The target was a Hedgehog/Intein (Hint) domain-containing protein from Paracoccaceae.

Target sequence: MFAESISLAPPLKAPGKFKPALTHPGPQGFAGETVLRTIFGLRAVSRLVAGDLLLDTQNRMVELRGIRTYRAAPAEVVRVEPSAFGLGLAPGRLDRALVVGAGQKLGVCDWRTEILFSAPALSPASRLVDGVNLHHADCPVTLFELAFDDDTIITADGITTMISGSGA

Starting minibinder sequence: GIEEKLFNIMYNALKKWDKYPKESKKELEESAEELEKKGLYDLAKRIKLMIDHIKDNKENRKSLKDFMDYYKQ

Here is the predicted structure of the unmutated complex.
């Protein structure tokens, strides 16, 4: 249901042109164990290479153009605990924590998105931090940042997420 | 478009709510009535849902405002 709603509705808007000085969203990317859908099934992001064909939330093939890895400081990382199930982040539930860059956009479906859009919406992980269900990391984390030609909405460990295209 | 107008109506009412709660609520209710007269019942329902969540809950008003700030251009 949540995933179906996101696959039917495009993102309502990209982040605004202004950058909030006090709440910088942070870097994007996934910890290496994060599982993505490919044409050959589920695969950890650490095992992906440029040229691999992933599946978006509409089951369309999208070509991975590149992967960058970098070491993110703890404050630049958000850990999404399985307890976040009731926050409307996932159409099901997490089996394990999802670890992403603080700027990684995650799908949200709750009373706020129903009011604003009648549909799920995307928000940087940093804006969802509550110190319990979503919190910053305790140590540096190596993040894998994916590159695509166009804005791409995929599922990461069952959570809907958007990756901005490099052609922009 | 109608979605952008609705967003702005909701945002402005929310921004004024703590200082002018009765006026802000009335403006939202009038907007919902206008939408219903035009047959736009789903949009009017979203306004009514907003009122229900924010009218008696300051934390909800702050949470919705912070969420909307991400989308405001």
């Amino acid at each position: 249901m949540f995933a179906e709603s996101i696959s039917l509705a495009p993102p309502l808007k990209a982040p605004g042109k202004f950058k909030p000085a006090l709440t910088h969203p942070g870097p994007q990317g996934f910890a290496g164990e994060t599982v993505l859908r490919t044409i050959f099934g589920l695969r950890a992001v650490s095992r992906l290479v440029a040229g691999d064909l992933l599946l978006d939330t509409q089951n369309r093939m999208v070509e991975l153009r590149g992967i960058r890895t970098y070491r993110a400081a703890p404050a630049e990382v958000v850990r999404v605990e399985p307890s976040a199930f009731g926050l409307g982040l996932a159409p099901g539930r997490l089996d394990r924590a999802l670890v992403v860059g603080a700027g990684q956009k995650l799908g949200v479906c709750d009373w706020r998105t129903e009011i604003l859009f009648s549909a799920p919406a995307l928000s940087p992980a940093s804006r969802l931090v509550d110190g319990v269900n979503l919190h910053h990391a305790d140590c540096p984390v190596t993040l894998f940042e994916l590159a695509f030609d166009d804005d791409t909405i995929i599922t990461a460990d069952g959570i809907t997420t958007m990756i901005s295209g490099s052609g922009a | 478009g109608i979605e952008e107008k609705l967003f702005n109506i909701m945002y402005n009412a929310l921004k004024k709510w703590d200082k002018y709660p009765k006026e802000s609520k009335k403006e939202l209710e009038e907007s919902a009535e206008e939408l219903e007269k035009k047959g736009l019942y789903d949009l009017a329902k979203r306004i009514k849902l907003m009122i229900d969540h924010i009218k008696d809950n300051k934390e909800n008003r702050k949470s919705l405002k912070d969420f909307m700030d991400y989308y405001k251009q």

All structures and binding effects described here were predicted by computation, and none should be taken as an experimental finding.

The mutation D66N, in helix 4 of the binder, was predicted to make it bind the target better. Asp66 had only grazed the target's Arg127, and Asn66 did the same. The binder's neighbouring Phe67, however, gained contacts with the target's Val108, Ser123 and Leu128. Better seating of that ring may have supplied the benefit, although the contacts did not reveal why removing a negative charge near an arginine should help. This mutant became the parent.

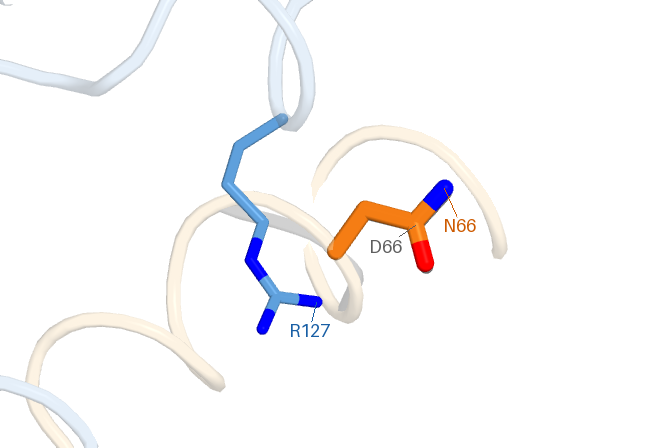
D66N beside the target's Arg127, with the old side chain in gray, the new one in orange and the target in blue. Each close-up shows one of several predicted models, with close polar atoms joined by dashes; only those that persist from model to model count as bonds in the text.

For S63N, also in helix 4, the short verdict was likely no change in predicted binding. The binder's Ser63 had formed a hydrogen bond with the target's Arg112, whereas Asn63 merely brushed Arg112 and Val129. That bond apparently contributed little, as often happens when polar groups can bond to water instead. The parent kept Ser63.

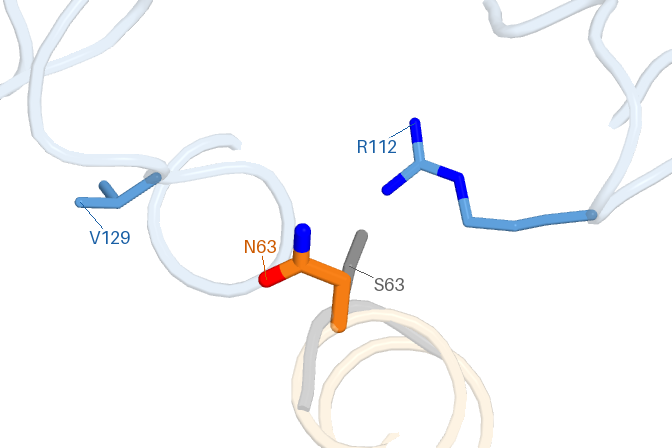
S63N, with the target's Arg112 and Val129.

The computed effect of N66F was unfavorable for binding. The binder's Asn66 had scarcely reached the target's Arg127, and the larger Phe66 lay against it, but the adjacent Phe67 lost its contact with the target's Val108. An aromatic ring can stack well on arginine, yet any such gain seemed to be outweighed by the disturbance next door. Asn66 was retained.

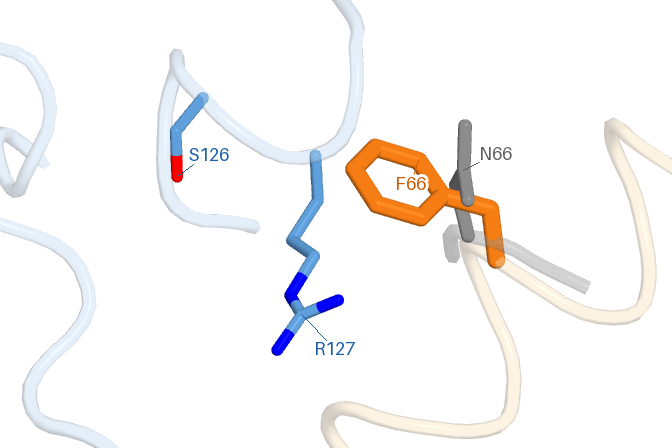
N66F, with the target's Ser126 and Arg127.

Y71H, toward the end of helix 4, made the binder's predicted binding far worse. Tyr71 had rested against the target's Pro15 and Phe117 and formed a hydrogen bond to the backbone of Leu122. His71 still met Phe117 but otherwise turned to the target's Arg127, bonding to its backbone, and the binder moved. Its Arg46 gained a hydrogen bond to the target's Ser118, its Tyr70 traded Pro124 for Val129, and its Phe67 left Val108 and Ser123. The shorter ring probably could not reproduce the reach of tyrosine, and the new hydrogen bonds did not compensate. The parent was unchanged.

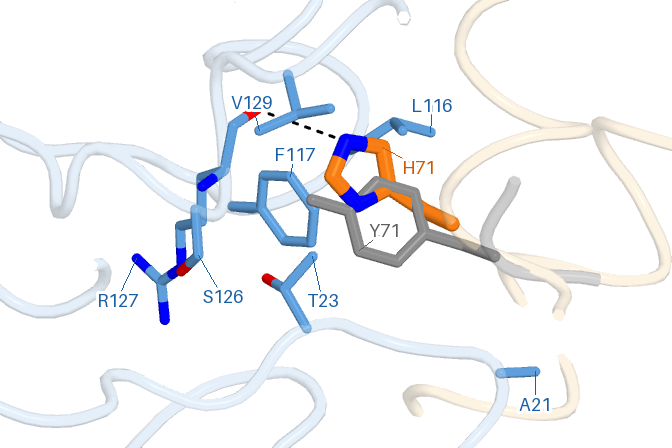
Y71H, with target residues including Leu116, Phe117, Arg127 and Val129.

In short, Y71N was also expected to give far worse binding. In place of the tyrosine's close contacts and its bond to the target's Leu122, Asn71 made only glancing contact with Pro15, Gly16, Phe18 and Phe117. The binder again shifted: its Leu64 lost the target's Leu116, and its Phe67 gained Phe117 while losing Val108 and Ser123. A small amide presumably offered neither the length nor the nonpolar surface needed here, and the mutant was discarded.

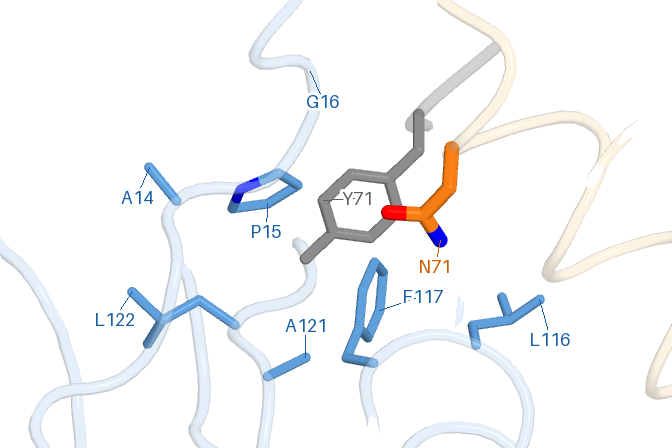
Y71N, with target residues including Pro15, Gly16, Phe117 and Leu122.

The modelled effect of Y70L, one position earlier in the helix, was unfavorable. The binder's Tyr70 had contacted the target's Pro20, Ser123 and Pro124, with a main-chain hydrogen bond to Ala21. Leu70 kept only Pro124 and added Arg127, while the binder's Phe67 lost the target's Ser123 and Leu128. Flat aromatic rings fit well against prolines, which may be why a branched aliphatic side chain was a poorer match. Tyr70 stayed.

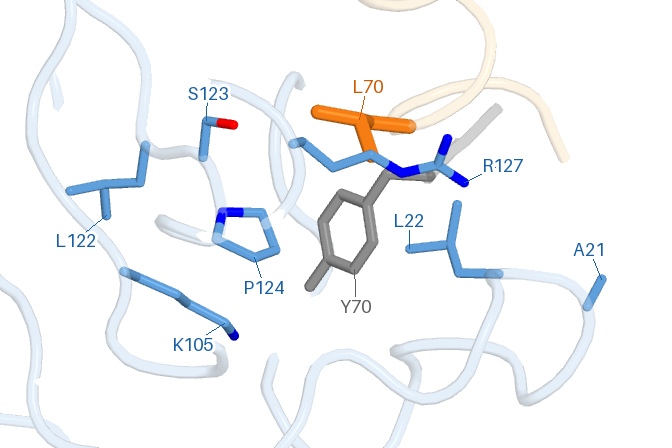
Y70L, with target residues including Ala21, Ser123, Pro124 and Arg127.

F67K was predicted to make the binder bind far worse. In the parent, Phe67 projected from helix 4 into a site lined by the target's Val108, Arg112, Thr113, Leu116, Ala121, Ser123 and Leu128. The mutant could not be placed reliably on the target, so no contacts could be assigned to Lys67. The likely cause was the loss of a central hydrophobic anchor, compounded by the cost of burying a positive charge near the target's Arg112. The parent kept Phe67.

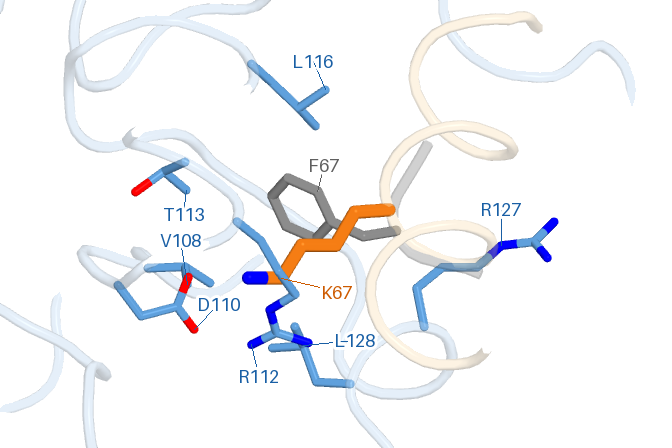
F67K laid onto the parent's pose, with target residues including Val108, Arg112, Thr113, Leu116 and Leu128.

For F7Y, in helix 1, the prediction came down to likely worse binding. The binder's Phe7 had touched both Phe18 and Leu116 of the target, but Tyr7 held only Leu116. Tyrosine differs by just a hydroxyl group, which may have been hard to accommodate among these nonpolar side chains without a hydrogen-bonding partner. The mutation was not carried forward.

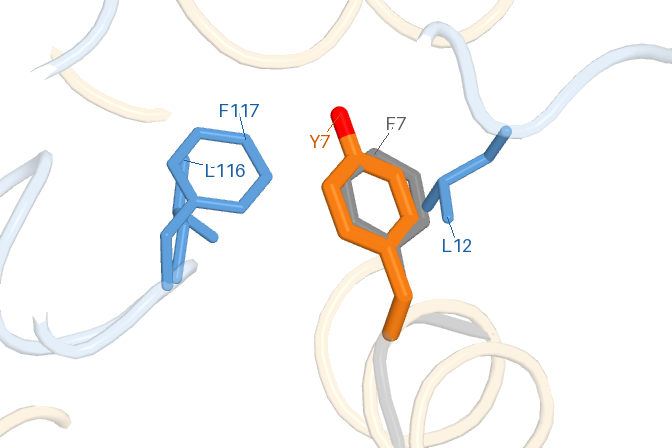
F7Y, with the target's Leu12, Leu116 and Phe117.

Y71I had an unfavorable effect on computed binding. The binder's Ile71 kept contact with the target's Phe117 and added Phe18, but lacked the tyrosine's contact with Pro15 and bond to Leu122. As the binder repositioned, its Glu4 formed a salt bridge with the target's Lys17, and its Phe67 came away from Val108, Ser123 and Leu128. Isoleucine cost less than histidine or asparagine had, suggesting that nonpolar bulk did part of the work of tyrosine, while the long ring and hydroxyl helped to fix the orientation. Tyr71 remained.

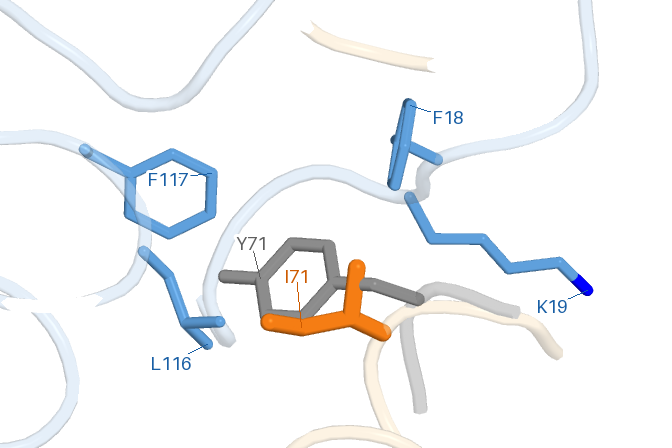
Y71I, with the target's Phe18, Lys19, Leu116 and Phe117.

E4M, near the start of helix 1, made the binder bind the target better in the model. Glu4 had lain against the target's Phe18, and Met4 did likewise, so the contacts alone did not explain the gain. Plausibly, a flexible, nonpolar, sulfur-containing side chain suited the aromatic ring better than a carboxylate, which prefers to remain hydrated. The E4M+D66N mutant became the parent.

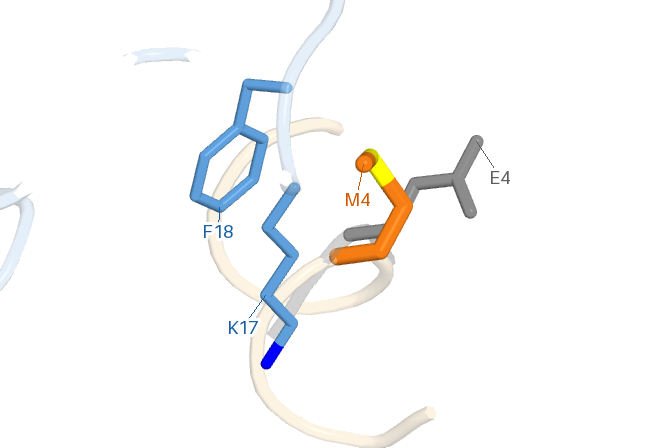
E4M, with the target's Lys17 and Phe18.

The brief verdict on L64Y, in helix 4, was worse predicted binding. The binder's Leu64 had fitted against Trp111, Arg112 and Leu116 on a target helix, and Tyr64 exchanged Leu116 for Ile115. Elsewhere, the binder's Ile54 reached the target's Trp111, its Tyr70 reached Arg127, and its Phe67 swapped Ala121 for Phe117. The larger ring seemed to rearrange an already good fit, illustrating that added contacts need not improve an interface. Leu64 was kept.

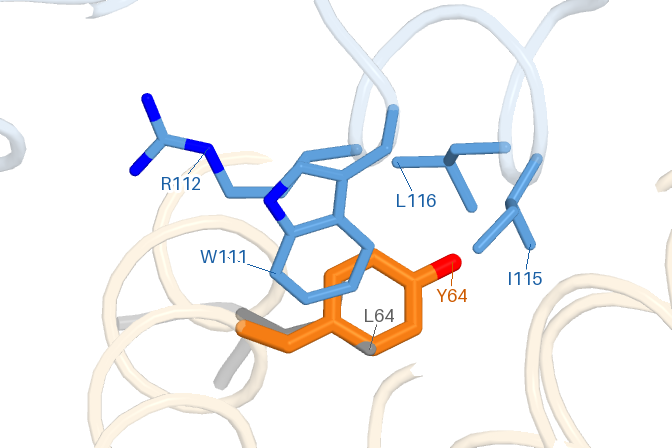
L64Y, with the target's Trp111, Arg112, Ile115 and Leu116.

The predicted effect of Y70R was strongly unfavorable. In this parent, the binder's Tyr70 lay against the target's Pro20, Lys105, Ser123 and Pro124. Arg70 gave up those contacts and sat close to the target's Arg127. The binder was displaced, separating its Leu64 from the target's Leu116 and its Phe67 from Val108 and Ala121. Charge repulsion, added to the loss of the ring, could explain why arginine fared so poorly. The mutant was set aside.

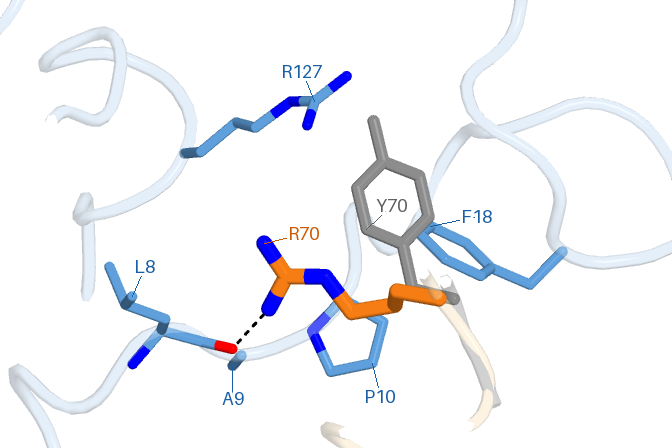
Y70R, with target residues including Pro10, Phe18 and Arg127.

K72I, in the loop following helix 4, was computed to make the binder bind better. Lys72 had skimmed the target's Lys19, and Ile72 made similarly faint contact with Lys19 and Ala21. The binder's Phe7 also gained contact with the target's Phe117. Removing a positive charge near another lysine may have relieved repulsion, although such marginal contacts left the cause uncertain. E4M+D66N+K72I became the parent.

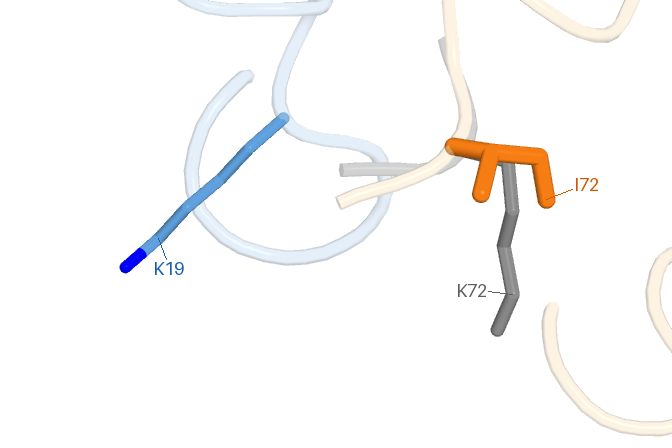
K72I, with the target's Lys19.

Put briefly, H53M in helix 3 meant far worse expected binding. The binder's His53 and its replacement Met53 both leaned on the target's Trp111, but the mutant settled in a different position. Its Ile72 gained the target's Phe18 as its Phe7 lost that residue, its Tyr70 left Pro20, and its Asp69 lost a salt bridge with Arg127. The flat, rigid histidine ring may have positioned the binder against tryptophan in a way that flexible methionine could not. His53 was retained.

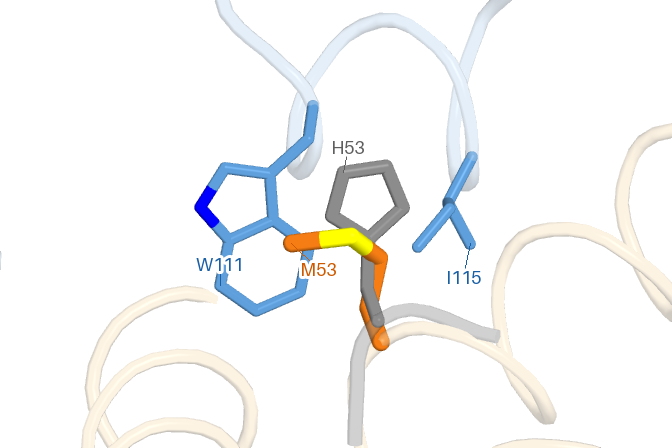
H53M, with the target's Trp111 and Ile115.

N66D, which restored the starting residue, was strongly unfavorable for modelled binding. The binder's Asn66 had lightly touched the target's Arg127, while Asp66 made no lasting contact. The binder's Phe7 lost the target's Phe18, and its Tyr70 lost the main-chain hydrogen bond to Ala21. The result agreed with the earlier preference for asparagine, though once more the contacts of position 66 itself did not account for it. The parent kept Asn66.

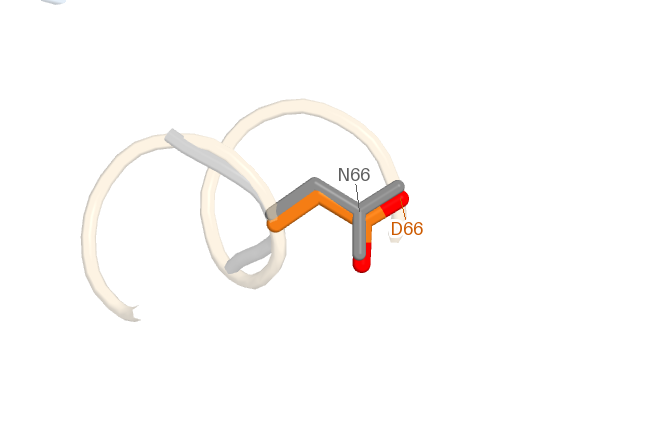
N66D, with no target residue near enough to be drawn.

The best design overall was therefore E4M+D66N+K72I. It was predicted to bind far better than the starting minibinder, and its interface was modelled with confidence.

Final sequence: GIEMKLFNIMYNALKKWDKYPKESKKELEESAEELEKKGLYDLAKRIKLMIDHIKDNKENRKSLKNFMDYYIQ

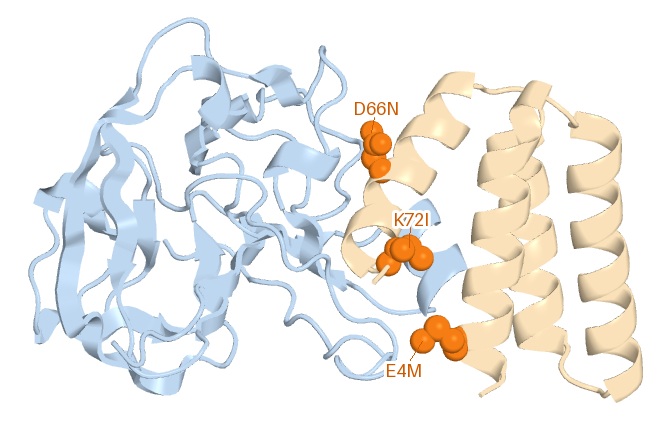
The whole final complex, with the target in pale blue, the binder in pale orange and the side chains changed by E4M+D66N+K72I as orange spheres.

The predictions favored a binder that covered the target's helix from Trp111 to Phe117, and the residues flanking it, with well-fitted nonpolar side chains. Aromatic residues in the binder's helix 4 were central: Phe67 in the site bounded by the target's Val108, Leu116 and Leu128, Tyr70 against Pro20 and Pro124, and Tyr71 against Phe117 with a bond to the Leu122 backbone. The binder's Phe7 and Leu64 were each preferred to tyrosine, and His53 was much preferred to methionine beside the target's Trp111. The binder's Met10, Leu49 and Met50 covered the target's Ile115, its Arg46 bonded to the backbone of Ile115 and Leu116, and its Asp69 paired with Arg127, but these positions were never varied.

The predicted gains came at the edges of this core, where the binder did best with methionine at position 4, asparagine at 66 and isoleucine at 72, each replacing a charged residue. Position 63 accepted either serine or asparagine. The predictions argued against positive charge at binder positions 67 and 70, aspartate or phenylalanine at 66, and smaller substitutes for the tyrosines at 70 and 71. They also favored keeping the binder's Phe67 in its seat over gaining a new hydrogen bond or salt bridge elsewhere.